User: The target is a DUF4440 domain-containing protein from Alphaproteobacteria.

Target: MAHTDEQKIIDLEKKFWRTMVDKDIEGSVAMLAGESIVAGAQGTARLTHDDYRGMAKQGDSLWQLKSFQLDDLKVMFPSDDVAVIAYTVTEEMEVEGKPLTLKAADATTWIRQDGEWLAALHTESVLGDPFGRDRKAA

Starting binder: GATEEDLKAAARRSFDQAARLMPGGPPEDVKIAAIAFFRNFLALFPGKTERIRELFEELREELRREQEARRR

Folding the sequences together gives this model.
């Protein structure tokens, strides 16, 4: 039973990433709690659904997510209605026409409300140089 | 809301994060990475896409000048 619930959370996380690749803003919004939090090195933000829509539309002009790969996934359930997932992600992106590979450790908190799992918190910690120069010649 | 000073500070934080990951790296690459790192905070600054591009270009040029000065 716990592993079946775990796979559901993994599938939801992958589905959310797929909505971002597809630029399916309403698909993304449908998976978010009424308010959600993002946190990272630049700060924190508390987003309504409309805040997310605005952010995603602005993002369409600044960057493109082309593909993703999630690895090293871990899931735990602090309660029956709360799930936490963490993983490493490799993102192939374009910014101003230039391709880059972003590697990060990400985490999402999912909450179950009225029988539906909804994302409430997402964090991302970048794990190195997106152009691979973080290993210099010895 | 968010002010011009808030936007400048957030852009600087994103740029500095990128620069730390790419010591001595090409300023254009630092800028490109910093824009990617900034994406989660666009909601704080609605309607500011062009200003965001300008700020990151200013930071790219600042880094270029700094690197050029070090080579002298």
């Amino acid at each position: 039973m716990a592993h079946t619930d775990e796979q559901k959370i993994i599938d939801l996380e992958k589905k959310f990433w797929r909505t971002m690749v597809d630029k399916d803003i309403e698909g993304s919004v449908a998976m978010l709690a009424g308010e959600s939090i993002v946190a990272g090195a630049q700060g924190t933000a508390r987003l309504t659904h409309d805040d997310y829509r605005g952010m995603a539309k602005q993002g369409d002009s600044l960057w493109q997510l082309k593909s993703f790969q999630l690895d090293d996934l871990k899931v735990m359930f602090p309660s029956d209605d709360v799930a936490v997932i963490a993983y490493t992600v490799t993102e192939e992106m374009e910014v101003e026409g230039k391709p880059l590979t972003l590697k990060a450790a990400d985490a999402t908190t999912w909450i179950r409300q009225d029988g539906e799992w909804l994302a409430a918190l997402h964090t991302e910690s970048v794990l190195g140089d997106p152009f691979g120069r973080d290993r210099k010649a010895a | 809301g968010a002010t011009e000073e808030d936007l400048k500070a957030a852009a600087r934080r994103s740029f500095d994060q990128a620069a730390r990951l790419m010591p001595g790296g090409p300023p254009e690459d630092v800028k490109i990475a910093a824009i990617a790192f900034f994406r989660n905070f666009l909601a704080l600054f609605p309607g500011k896409t062009e200003r965001i591009r300008e700020l990151f270009e200013e930071l790219r040029e600042e880094l270029r000048r700094e690197q050029e000065a070090r080579r002298r």

All structures and binding effects are predicted from modelled interfaces, not measured.

The first trial is I32A with R39K. Binder Ile32 touches target Val95, Glu96, Lys98 and Phe131; binder Arg39 touches target Trp63 and Met93 and forms salt bridges with Glu91 and Glu124. What happens?

Model: The pair is predicted to bind better and becomes the reference, the design that further mutations build on. Ala32 touches only target Val95, while Lys39 keeps Trp63 and both salt bridges. Binder Glu28 no longer sits near target Glu96, so reduced repulsion may help, though neither mutation can be credited alone.

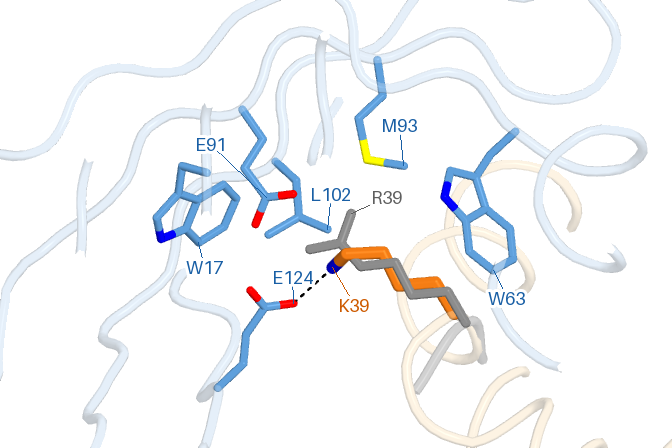
R39K beside target Trp63, Glu91 and Glu124, with the old side chain gray, the new orange and target residues blue. The close-ups each come from a single predicted structure, whose polar contacts are dashed; the description keeps to bonds found in a majority of the models.

User: What about A33F with R53Y? Ala33 touches target Pro130; Arg53 contacts target Ser61, Leu62 and Glu96.

Model: This scores far below the reference. Phe33 adds target Val126, but Tyr53 keeps only Leu62. Losing arginine's hydrogen bonds and salt bridge may contribute.

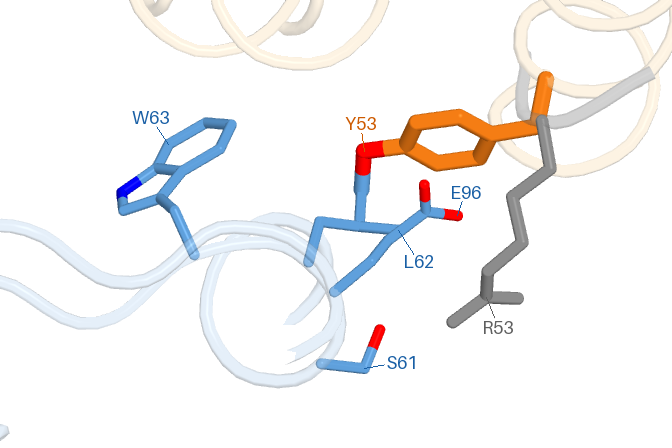
R53Y beside target Ser61, Leu62 and Glu96.

User: And K39M with L42K? Lys39 pairs with the target's two glutamates; Leu42 lies against target Met55, Gln58, Leu62 and Trp63.

Model: It is predicted to bind worse. Met39 keeps target Trp63 without the salt bridges, and Lys42 stops packing against Gln58 and Leu62. The charge probably suits the acidic site better than this largely nonpolar one.

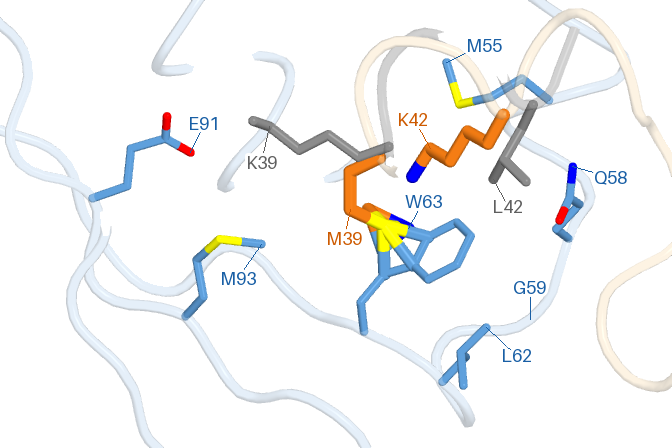
L42K and K39M beside target Met55, Leu62, Trp63 and Glu91.

User: How about A32M with K39F? Ala32 touches target Val95, and Lys39 has Trp63 and its salt bridges.

Model: The pair underperforms badly in silico. Met32 adds target Glu96 and Lys98, and Phe39 meets Met55 and Trp63. As with methionine at 39, leaving the target's glutamates without their partner is a likely cost.

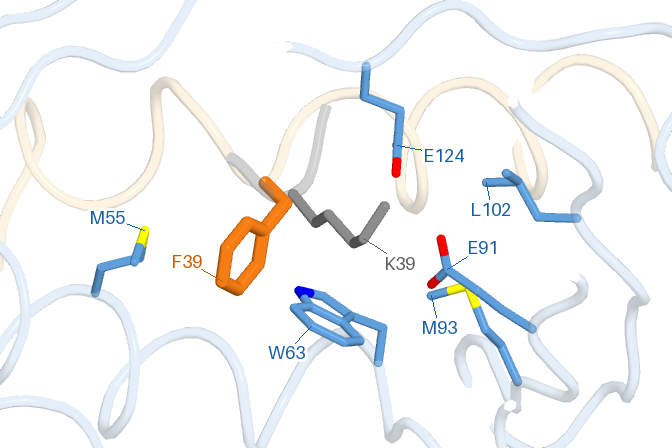
K39F beside target Met55, Trp63, Glu91 and Glu124.

User: What of L44Q with G47S? Leu44 touches target Ala45, and Gly47's backbone hydrogen-bonds to target Gln58.

Model: This comes out ahead in the prediction and becomes the reference. Gln44 keeps target Ala45, while Ser47 only grazes Gln58. Binder Arg13 gains packing against target Ala41 and Gln42, and binder Phe37 a backbone hydrogen bond to Gln42. A closer fit to that loop may outweigh the lost Gln58 contacts.

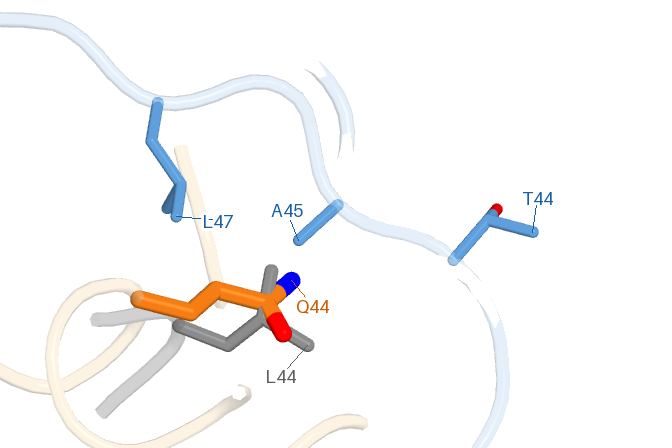
L44Q beside target Thr44, Ala45 and Leu47.

User: Next is T49Y with R53Y. Thr49 touches target Gln58 and Leu62; Arg53 touches Leu62 and pairs with Glu96.

Model: It scores far below the new reference. Tyr49 adds target Ser61, and Tyr53 hydrogen-bonds to Glu96. The salt bridge is again gone, and binder Glu57 now sits near Glu96, suggesting a poorer charge balance.

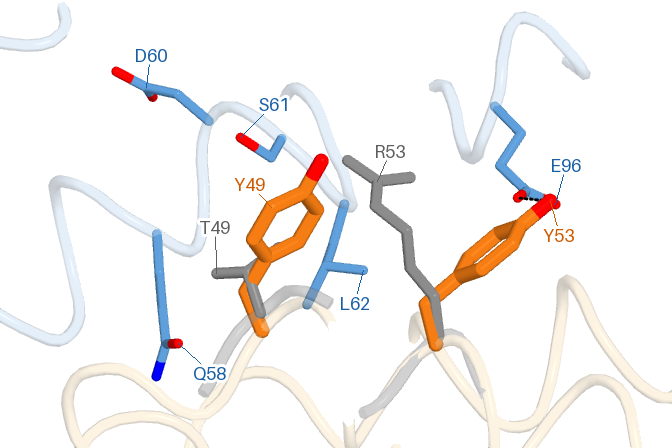
T49Y and R53Y beside target Gln58, Ser61, Leu62 and Glu96.

User: And F41S with R53N? Phe41 lies along target Val38 to Gly40 and Gln42 to Thr44; Arg53 contacts target Leu62 and Glu96.

Model: Predicted binding is much worse. Both new side chains scarcely reach the target, probably being too short to replace the ring's packing or the salt bridge.

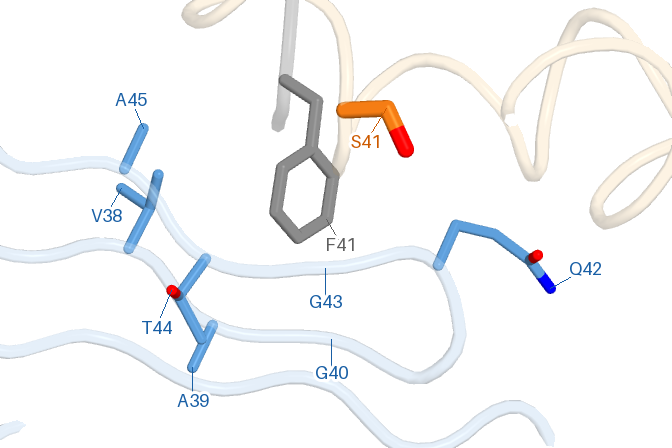
F41S beside target Val38, Gly40, Gln42 and Thr44.

User: What about R13L with A36M? Arg13 touches target Ala41 and hydrogen-bonds to Gln42's backbone; Ala36 touches target Met93 and Leu100.

Model: This falls far behind in the prediction. Met36 adds target Trp63 and Leu102, but Leu13 hardly reaches Gln42, and binder Ser14 loses it too. A loosened hold on that loop may be responsible.

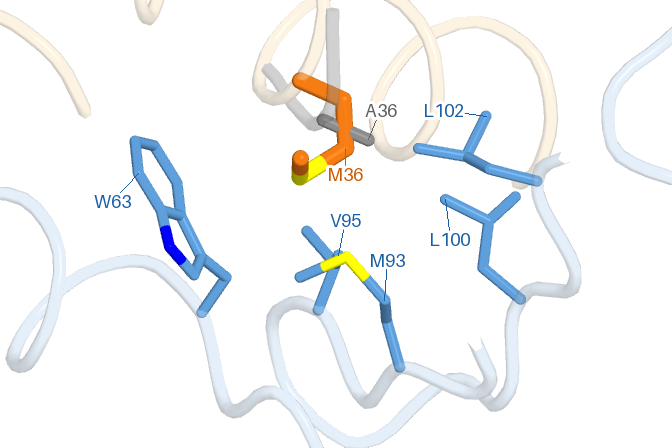
A36M beside target Trp63, Met93, Leu100 and Leu102.

User: How does S14G with I35Y fare? Ser14 hydrogen-bonds to target Gln42; Ile35 touches target Leu62 and Val95.

Model: It underperforms by a wide margin in silico. Tyr35 adds target Glu96, while Gly14 loses the hydrogen bond. Glycine lacks serine's hydroxyl and may also destabilize the binder's first helix.

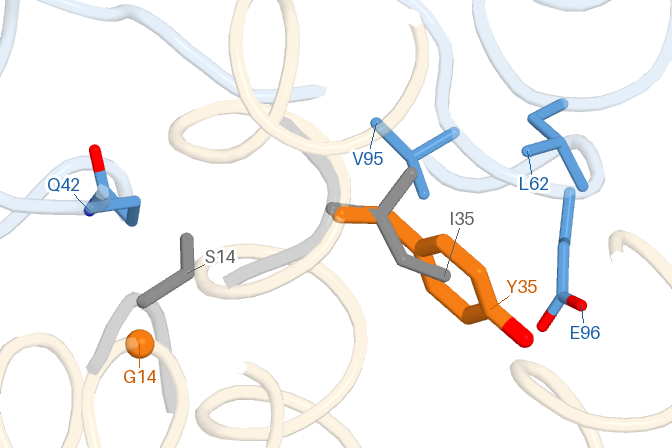
I35Y and S14G beside target Gln42, Leu62, Val95 and Glu96.

User: And F41V with L42H? Phe41 covers the target loop around Gly40; Leu42 touches target Met55, Leu62 and Trp63.

Model: The variant scores far below the reference. It cannot be placed reliably on the target, so contacts cannot explain the result.

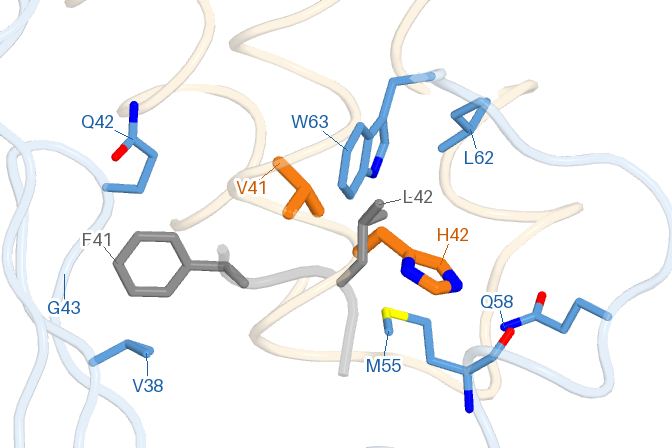
F41V and L42H, overlaid on the reference's pose, beside target Val38, Gln42, Met55 and Trp63.

User: Next is F37W with F45Y. Phe37 touches target Leu102, Val126 and Pro130, and its backbone bonds to Gln42; binder Phe45 has no consistent contact.

Model: It is predicted to bind much worse. Trp37 loses target Pro130 and the hydrogen bond, and Tyr45 only brushes Gln58. The larger ring at 37 may fit this patch poorly.

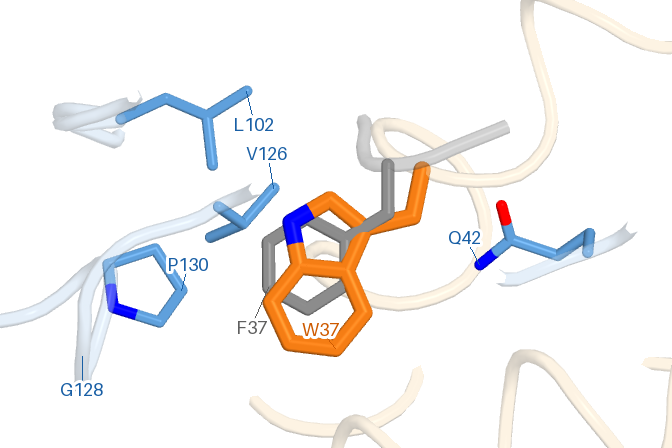
F37W beside target Gln42, Leu102, Val126 and Pro130.

User: What of P26E with A36F? Pro26 rests against target Arg133, and Ala36 against target Met93 and Leu100.

Model: The prediction puts it far behind. Glu26 makes little contact with target Arg133 despite their opposite charges, and Phe36 trades Leu100 for Trp63 and Leu102. As with methionine, bulk at 36 may pry the binder away from target Gln42.

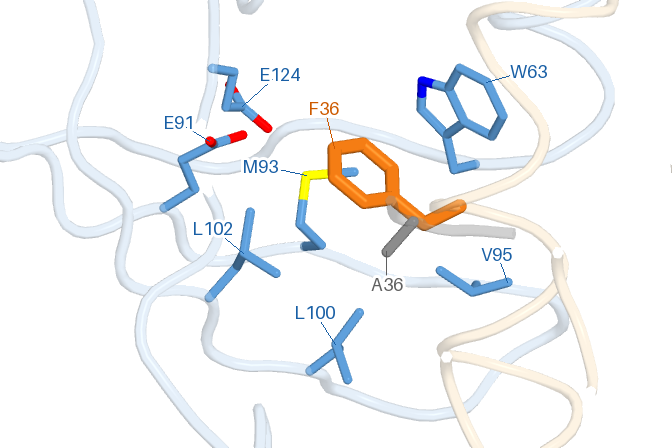
A36F beside target Trp63, Met93, Leu100 and Leu102.

User: And F41I with F45A? Phe41 spans the target loop around Gly40; Phe45 has no steady partner.

Model: This scores far lower. Ala45 gains a backbone hydrogen bond to target Gln58, but Ile41 merely skims the loop. A branched side chain probably cannot cover these glycines as a flat ring does.

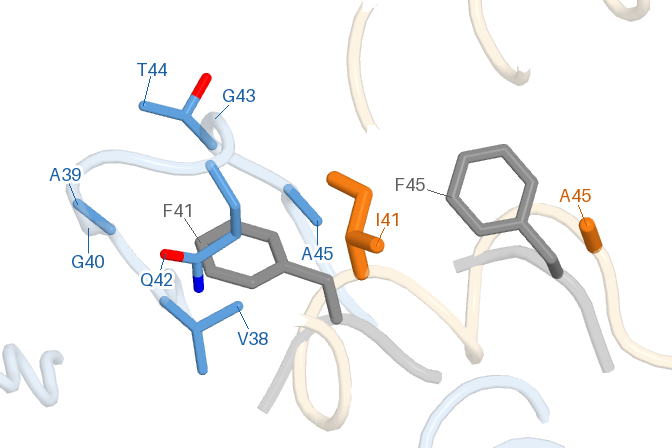
F41I and F45A, with target Val38 through Ala45.

User: How about P46E with T49K? Pro46 contacts target Gly54 and Gln58; Thr49 touches target Gln58 and Leu62.

Model: It underperforms heavily in silico, with no dependable pose to read contacts from. Removing proline might loosen the binder's loop, but that is conjecture.

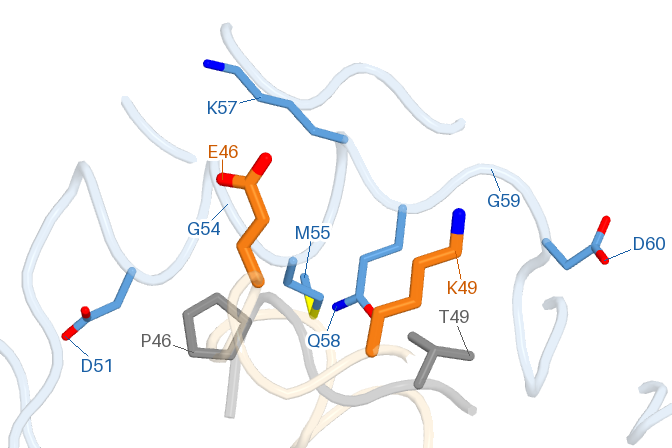
T49K and P46E, overlaid on the reference's pose, beside target Gly54 and Gln58.

User: Next is F37V with Q44Y. Phe37 sits on target Leu102, Val126 and Pro130, and Gln44 on target Ala45.

Model: Binding is predicted to be much worse. Val37 retains only target Val126, and Tyr44 just grazes Thr44. Valine seems too small to span the hydrophobic patch.

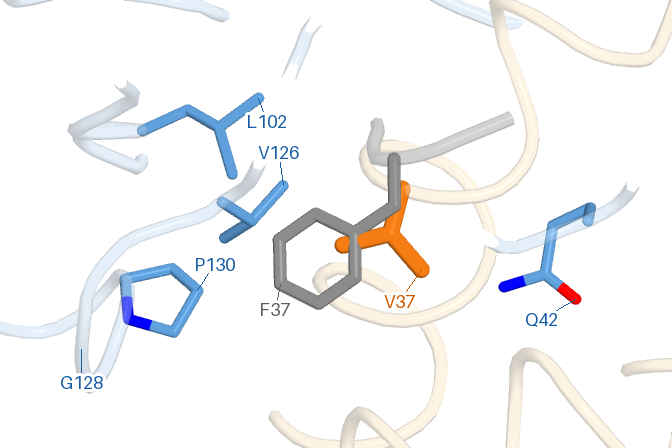
F37V beside target Leu102, Val126 and Pro130.

User: And D29A with F37M? Asp29 pairs with target Lys98 and Arg133 and touches Phe131; Phe37 covers that hydrophobic patch.

Model: This comes out far behind in the prediction. Ala29 keeps only target Phe131, and Met37 only Val126. Lost salt bridges and reduced packing could both matter.

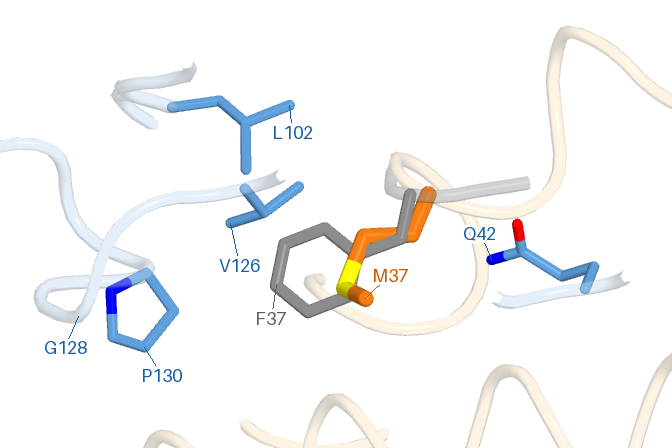
F37M beside target Leu102, Val126 and Pro130.

User: What about A43R with Q44F? Ala43 sits among target Leu47, Asp51, Tyr52 and Met55; Gln44 touches target Ala45.

Model: It scores far below the reference. Arg43 loses target Asp51 rather than pairing with it, while Phe44 keeps Ala45. Arginine may be too large for this niche.

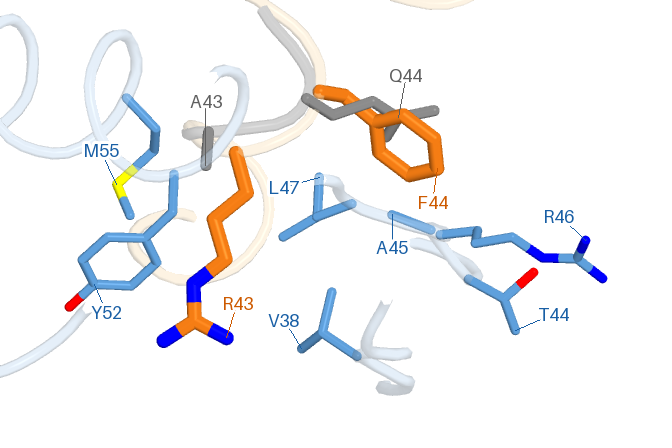
A43R and Q44F beside target Ala45, Leu47, Tyr52 and Met55.

User: And A10L with F37W? Ala10 hardly reaches target Gln42; Phe37 contacts target Gln42, Leu102, Val126 and Pro130.

Model: The pair is predicted to bind much worse. Leu10 now packs against target Gln42, but binder Ser14 loses its hydrogen bond there, and Trp37 keeps only target Val126. Tryptophan again appears a poor fit.

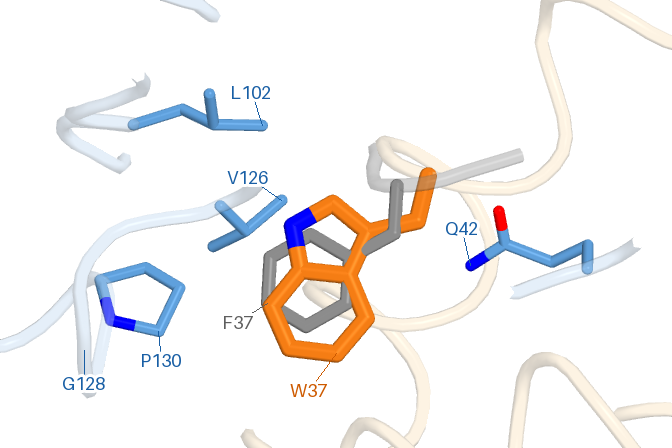
F37W beside target Gln42, Leu102, Val126 and Pro130.

User: Which design is best overall, and what does this target want?

Model: The best carries I32A, R39K, L44Q and G47S. It is predicted to bind better than the start, with a confidently modelled interface.

Final binder: GATEEDLKAAARRSFDQAARLMPGGPPEDVKAAAIAFFKNFLAQFPSKTERIRELFEELREELRREQEARRR

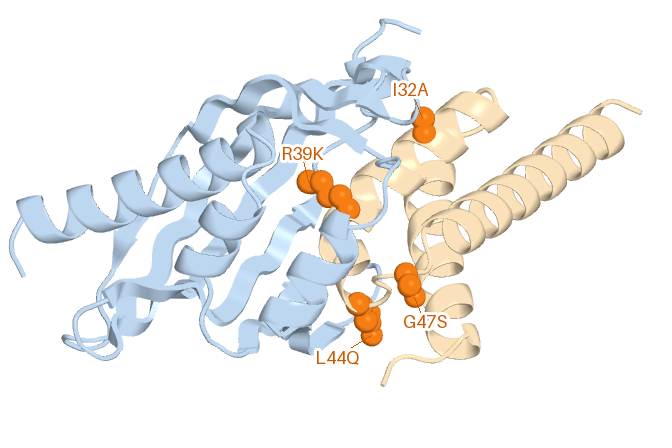
The final complex, with the target pale blue, the binder pale orange and mutated side chains as orange spheres.

Because the mutations come in pairs, preferences at single positions are inferences. The predictions favor a second binder helix with phenylalanine at 37 for target Leu102, Val126 and Pro130, phenylalanine at 41 for the target's Gly40 loop, and leucine at 42 for target Met55, Leu62 and Trp63. Small alanines suit binder positions 32, 36 and 43, and glutamine suits 44.

Around that core, they favor complementary charges: binder Lys39 for target Glu91 and Glu124, binder Asp29 for target Lys98 and Arg133, and binder Arg53 for target Glu96. Binder Arg13 and Ser14 supply hydrogen bonds to target Gln42.

They disfavor removing those polar partners, resizing either phenylalanine, or adding bulk at the small positions, even where the larger side chain touches more of the target.